# Tuning a minibinder against a Bacillota protein

The starting design is a helical minibinder of 81 residues. Its target is a large polyvalent protein associated domain-containing protein from Bacillota, possibly just one domain of it.

Target sequence: MTFEQVFKIFEDYMEQDKDLEVVKTKKGYLRIIWYDNLPYCEDGYLCQTPEELFDRLLEDCQSFHENRLTKGCRELTPEDTKKAEELCRPYLEKWKEAKRK

Starting binder: MPRRRTALELRREAEEGTDPILEAARRLKEIYEREGVERIKEMIERATLEEAIFLYANARLAREHGPELKARAIERINRIQ

Predicted complex (target, then binder):
């Protein structure tokens, strides 16, 4: 798997999530999530392999949908998490398909 | 399996005063206001990998200096063994 393949898998999500920043370094890709109204990043993380980037972006995508479902204003429920997982399943299926060779 | 905290969770953690990342960012802003951008540049030059990532993520606290600090933090990340 390559970093390019991971970006292709997540391109629709990355276009939607305006709080996500992904920056190229010589060691891999630095992934950062911004929080509205706060000057800090919870999970600045250097992804050194395509697998690490995929795992991080899948979690970010799930959280993105969870936050939209709750509008950031109410408690997260198991049903919210289930719906967010369903919305993110196509990305996981694309990853699984790309790993078949 | 860590995930992004919700706005509600962030408010609760900030009100409880137990968020070390928020406290570190407040301290960084205080350093910038008291000692200026040159102090932050020195911190970047000595940063560990985790520190350089933190400084990148919080470079916007330095307003118009943010882009330069971001570039310096990336340069530091690239050099760390």
């Amino acid at each position: 798997m390559t970093f390019e393949q991971v970006f292709k898998i997540f391109e629709d999500y990355m276009e939607q999530d305006k709080d996500l920043e992904v920056v190229k370094t010589k060691k891999g890709y630095l992934r950062i999530i911004w929080y509205d109204n706060l000057p800090y990043c919870e999970d600045g993380y250097l992804c050194q392999t395509p697998e690490e980037l995929f795992d991080r972006l899948l979690e970010d995508c799930q959280s993105f949908h969870e936050n939209r479902l709750t509008k950031g204003c109410r408690e997260l429920t198991p049903e919210d998490t289930k719906k967010a997982e369903e919305l993110c399943r196509p990305y996981l299926e694309k990853w699984k398909e790309a790993k078949r060779k | 399996m860590p995930r992004r905290r919700t706005a509600l969770e962030l408010r609760r953690e900030a009100e409880e005063g137990t968020d070390p990342i928020l406290e570190a960012a407040r301290r960084l802003k205080e350093i910038y206001e008291r000692e200026g951008v040159e102090r932050i540049k020195e911190m970047i030059e000595r940063a560990t990998l985790e520190e350089a990532i933190f400084l990148y993520a919080n470079a916007r606290l330095a307003r118009e200096h943010g882009p330069e600090l971001k570039a310096r933090a990336i340069e530091r990340i690239n050099r760390i063994q």

All structures and outcomes here come from computation, not experiment.

The binder's N-terminal loop and first helix offer arginines to acidic target residues, including Asp17, Glu42 and Glu75. Helix 2 gathers around the target's Tyr40, while helix 4 lies across strands bearing the target's Leu30 and Ile32. Helix 5 and the tail reach the target's Lys26 and Lys27.

Each variant mutates the best design so far, and its mutations carry forward only if the prediction improves.

## The N-terminal arginines

Pro2Tyr with Arg4Leu is a probable wash for predicted binding. Tyr2 rests against the target's Arg56, which proline only grazes. Leu4 gives up the salt bridge to the target's Asp17 but still lies against Ile33 and Ser63, so packing may make up for the lost charge pair.

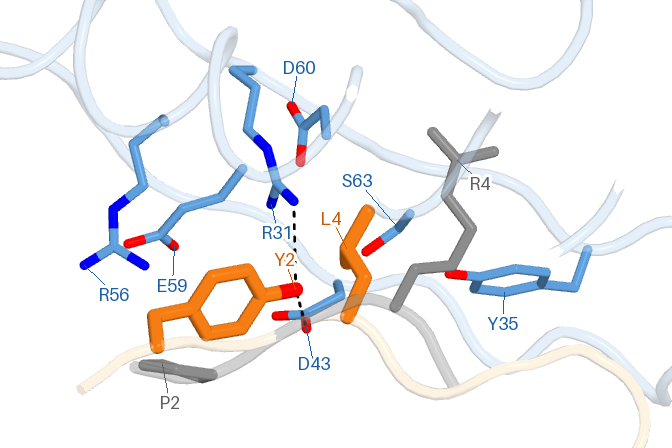
Arg4Leu and Pro2Tyr, with old side chains in gray, new ones in orange, and target residues including Arg56, Asp60 and Ser63 in blue. Dashes in these pictures mark polar contacts in a single prediction; the description keeps to bonds found in a majority of the models.

Basically, Arg5Leu with Arg12Lys moves predicted binding nowhere. Position 5 loses a salt bridge to the target's Glu42 and a backbone hydrogen bond to Tyr35. Lys12, though still positive, does not hold the bridge to the target's Glu75. Neither charge pair appears essential.

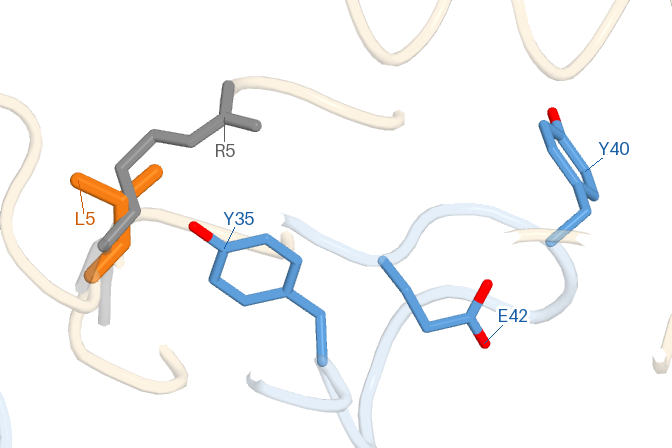
Arg5Leu beside the target's Tyr35, Tyr40 and Glu42.

## Helix 1 and the C-terminal helices

Once Arg12Tyr and Asn78Ile are in place, the binder is predicted to bind far more loosely. No reliable bound arrangement emerges, so only the old contacts offer clues. Arg12 pairs with the target's Glu75, and Asn78 hydrogen bonds to the backbone of the target's Lys26. Since the Glu75 bridge already looks dispensable, suspicion falls on isoleucine, whose side chain cannot hydrogen bond.

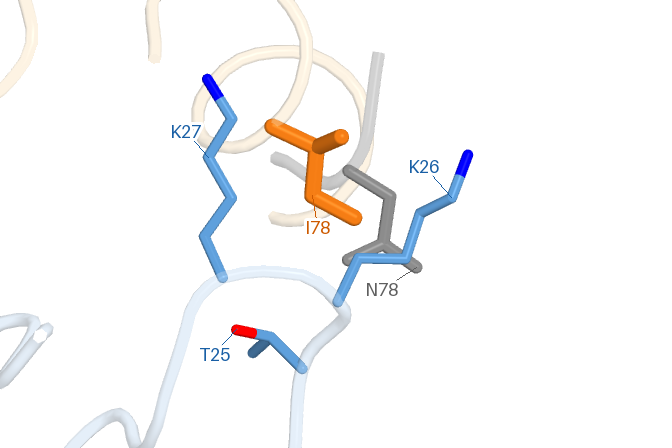
Asn78Ile with the target's Thr25, Lys26 and Lys27.

Leu8Phe with Tyr56Ala is a probable improvement in modelled binding. Phe8 keeps leucine's contacts with the target's Arg74 and Glu75, and its broader ring also reaches Cys73. Ala56 surrenders tyrosine's hydrogen bond to the target's Glu21 and most of its packing, but the binder's Ile53 gains contact with the target's Leu46.

The ring may cover its loop better, or a smaller residue may let helix 4 settle. Both mutations carry forward in the new best design so far.

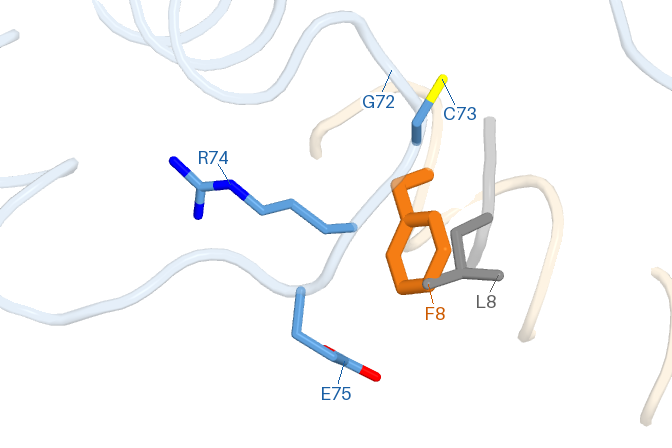
Leu8Phe at the target loop running from Gly72 to Glu75.

Arg12His with Lys70Asp pushes predicted binding downward. In the best design so far, Arg12 pairs with the target's Glu75 and Lys70 with its Glu21, and neither replacement keeps a lasting contact. Reversing the charge at position 70 is the likelier cost, because aspartate would repel the glutamate that lysine attracts.

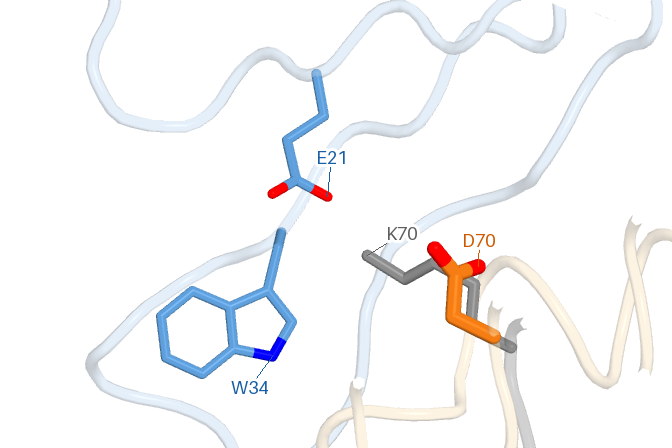
Lys70Asp with the target's Glu21 and Trp34.

With Asn78Tyr and Ile80Glu, the binder is expected to hold the target far more loosely, and it cannot be placed with any certainty. Beforehand, Asn78 hydrogen bonds to the target's Lys26 backbone, and Ile80 makes a backbone hydrogen bond with its Lys27. A bulky ring may not fit where asparagine does, though the new charge could also contribute.

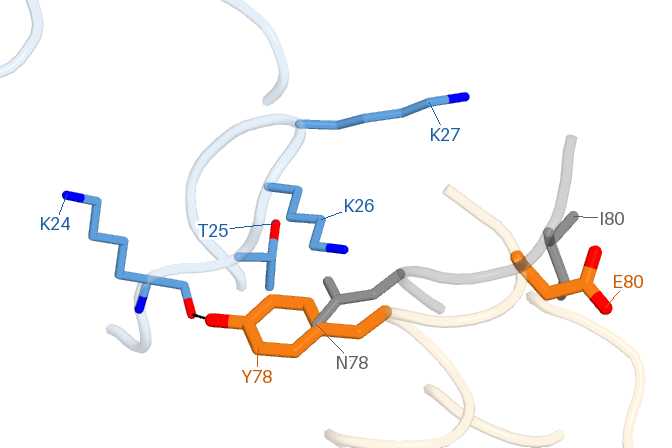
Asn78Tyr and Ile80Glu with the target's Lys24 through Lys27.

Arg60His with Ile77Arg is a probable impairment, and a large one, in computed binding. Arg60 lies against the target's Trp34 and bridges to Asp36 and Glu42, while Ile77 touches the target's Lys27. The variant has no trustworthy placement to inspect. Histidine plausibly lacks the reach and charge for the acidic patch, and Arg77 would bring positive charge near a lysine.

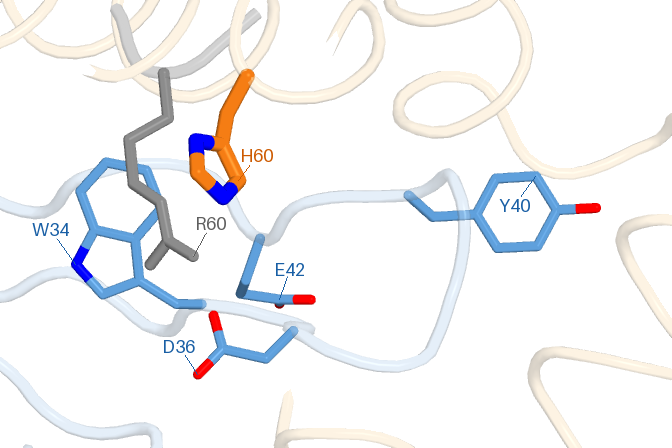
Arg60His with the target's Trp34, Asp36, Tyr40 and Glu42.

## The target loops along helix 1

Basically, Ala7Asn with Leu61Val leaves predicted binding where it is. Position 7 hydrogen bonds to the target's Asn67 through its backbone, which asparagine does as readily as alanine. Valine is shorter than leucine but still reaches the target's Tyr40, so both positions keep their roles.

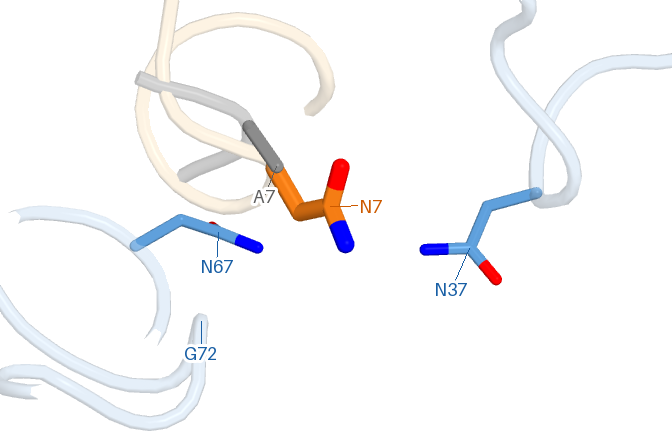
Ala7Asn near the target's Asn37, Asn67 and Gly72.

Once Arg12His and Ala14Ile go in, the binder is predicted to bind about as before. His12 again loses the bridge to the target's Glu75, while the larger Ile14 spreads from the target's Pro39 onto Leu38 and Tyr40. That packing could mask a small loss, but the result fits Lys70Asp being the main problem in the earlier histidine variant.

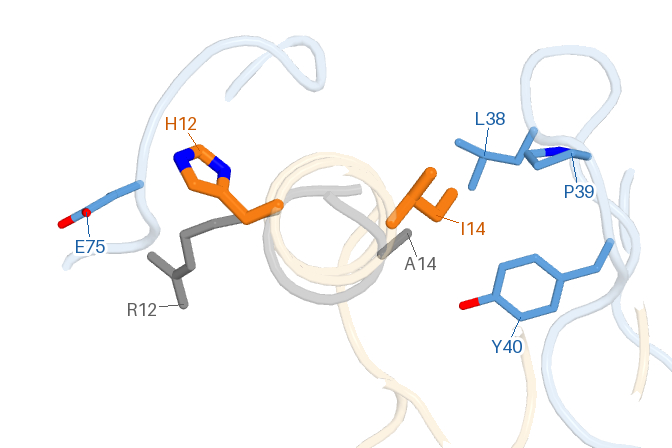
Ala14Ile and Arg12His with the target's Leu38, Pro39, Tyr40 and Glu75.

Ala7Ser with Asn78Asp comes out as a probable wash in the predictions. Ser7 adds a hydrogen bond to the target's Asn67, with no evident benefit. Asp78, nearly the same shape as asparagine, keeps the bond to the target's Lys26 backbone. Set beside isoleucine and tyrosine, this suggests that position 78 suits a short, polar side chain.

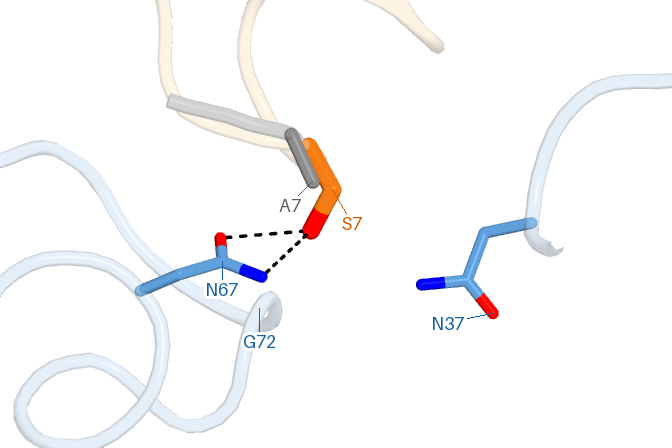
Ala7Ser near the target's Asn37, Asn67 and Gly72.

Phe8Met with Leu49Ile pushes computed binding neither up nor down. Flexible methionine covers the same target residues as the ring, Cys73 through Glu75, so position 8 may not need to be aromatic. Ile49 firms up a glancing contact with the target's Lys27 to little apparent effect. Phe8 stays.

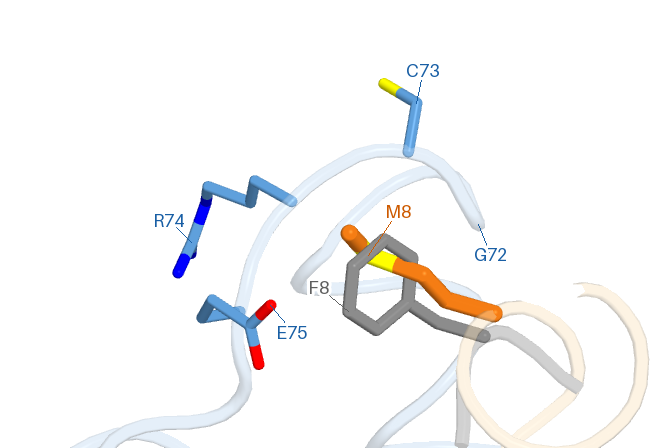
Phe8Met at the target's Gly72, Cys73, Arg74 and Glu75.

## The target's strands and their acidic rim

With Ala57Lys and Leu61Met in place, the binder is predicted to bind far more loosely. Ala57 sits against the target's Ile32 and Glu42. Lysine leaves Ile32 and stretches along the target's Cys41 to Gly44, forming a salt bridge with Asp43, while Met61 loses touch with the target's Tyr40.

The binder's Ile53 and Asn58 also lose contacts, suggesting that helix 4 sits less well. A new salt bridge does not guarantee a better interface.

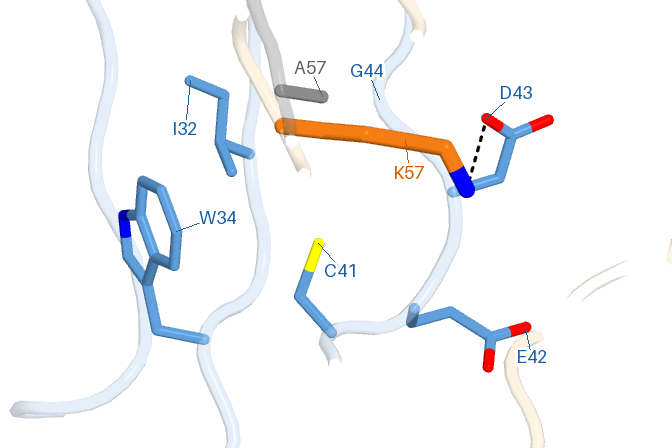
Ala57Lys with the target's Ile32, Trp34 and Cys41 through Gly44.

Arg11Glu with Ala56Leu is a probable impairment to modelled binding. Glu11 still touches the target's Leu38 but cannot donate arginine's hydrogen bond to the Gly72 backbone. Leu56 presses on the target's Leu30, while the binder's Asn58 and Leu61 lose contacts. Either the missing bond or renewed bulk at position 56 could be responsible.

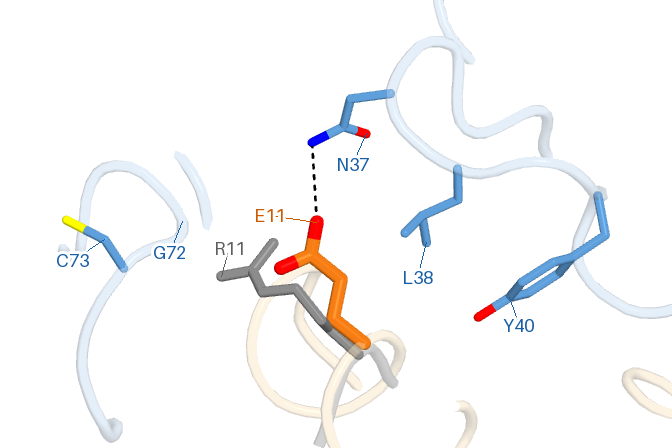
Arg11Glu with target residues including Leu38, Gly72 and Cys73.

Basically, Thr6Ser with Lys70Ser drives predicted binding down. Position 6 only brushes the target before and after, whereas Ser70 loses the salt bridge to the target's Glu21. Both variants that remove Lys70 fare worse, which points to a useful charge pair, although neither changes it alone.

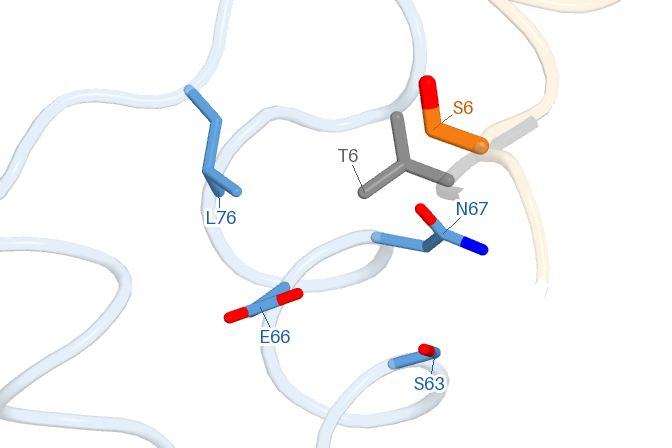
Thr6Ser with the target's Ser63, Glu66, Asn67 and Leu76.

## The N-terminal segment and the target's Asp43 region

Once Ala7Pro and Glu50Asp are introduced, the binder is predicted to bind far more tightly. Pro7 trades alanine's backbone hydrogen bond for packing against the target's Tyr35 and Asn67. The preceding loop gains contacts too: the binder's Met1, Pro2 and Arg4 meet the target's Asp55, Tyr45 and Tyr35, respectively.

Proline restricts the backbone and often suits the start of a helix, so it may help position that loop. Residue 50 makes no lasting target contact in either form, though an indirect effect remains possible. Both mutations join the best design so far.

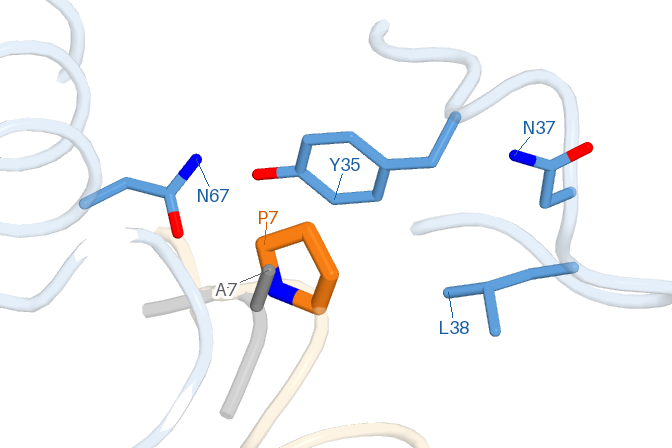
Ala7Pro with the target's Tyr35, Asn37, Leu38 and Asn67.

Ile21Val with Phe54Glu is a probable setback for predicted binding. Val21 keeps isoleucine's contact with the target's Asp43. Phe54 only skims that aspartate, but Glu54 puts a negative charge beside it, making repulsion the likeliest explanation.

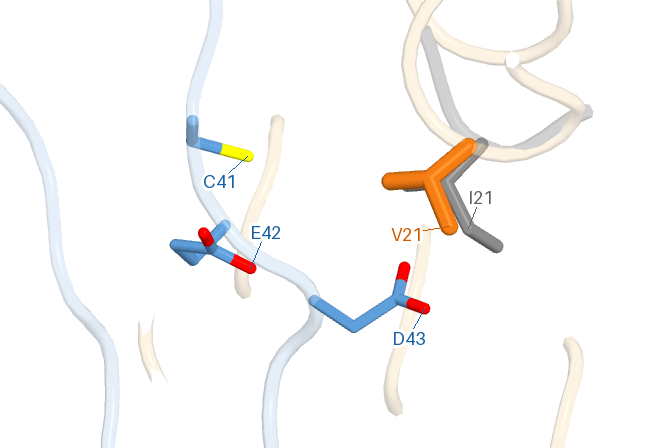
Ile21Val beside the target's Cys41, Glu42 and Asp43.

Arg4Glu with Thr6Phe pushes computed binding sharply downward. By now Arg4 bridges to the target's Asp17 and Asp60 and hydrogen bonds to Tyr35, while Thr6 rests on the target's Asn67. Neither replacement holds a contact, the binder shifts, and its Met1 comes away too.

Leucine at position 4 is tolerated in the starting design, so the trouble may be a negative charge in an acidic site more than the absence of arginine. The bulk of Phe6 may add to it.

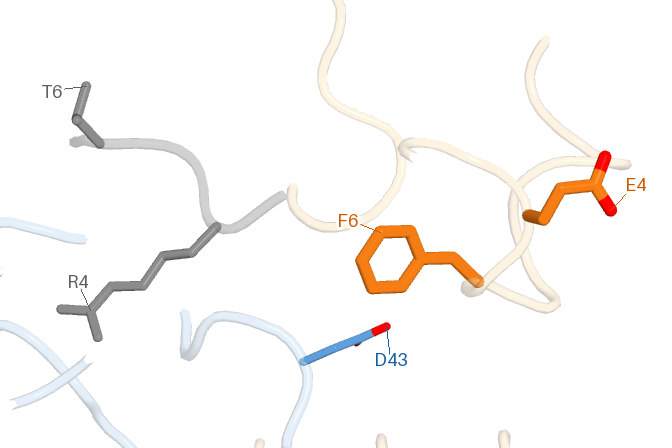
Arg4Glu and Thr6Phe with the target's Asp43, the old binder overlaid on the new pose.

## What this target wants

The best design overall carries Ala7Pro, Leu8Phe, Glu50Asp and Tyr56Ala. It is predicted to bind far better than the start, with a confidently modelled interface.

Final binder: MPRRRTPFELRREAEEGTDPILEAARRLKEIYEREGVERIKEMIERATLDEAIFLAANARLAREHGPELKARAIERINRIQ

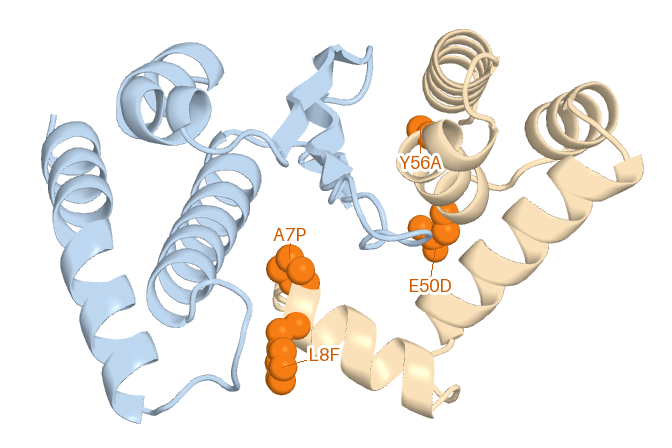
The final complex, with the target in pale blue, the binder in pale orange and side chains that differ from the start as orange spheres.

Because the mutations come in pairs, preferences at single positions are inferences. At the binder's N-terminal end, the predictions favor proline at position 7 against the target's Tyr35 and Asn67, and a large nonpolar residue, phenylalanine or methionine, at position 8. Arg4 suits the target's Asp17 and Asp60, while the salt bridges from Arg5 and Arg12 appear less important.

Across the target's strands, the predictions favor small residues at binder positions 56 and 57, with long, positive side chains at 60 and 70 near the target's Glu21. Toward the tail, they favor keeping Ile77 and Ile80, with asparagine or aspartate at 78 to meet the target's Lys26 backbone.

They disfavor negative charge at binder positions 4, 54 and 70, all of which face acidic target residues, and possibly at 11. They also lean against bulk at 56, 57 and 78, where compact side chains seem to let the binder sit close.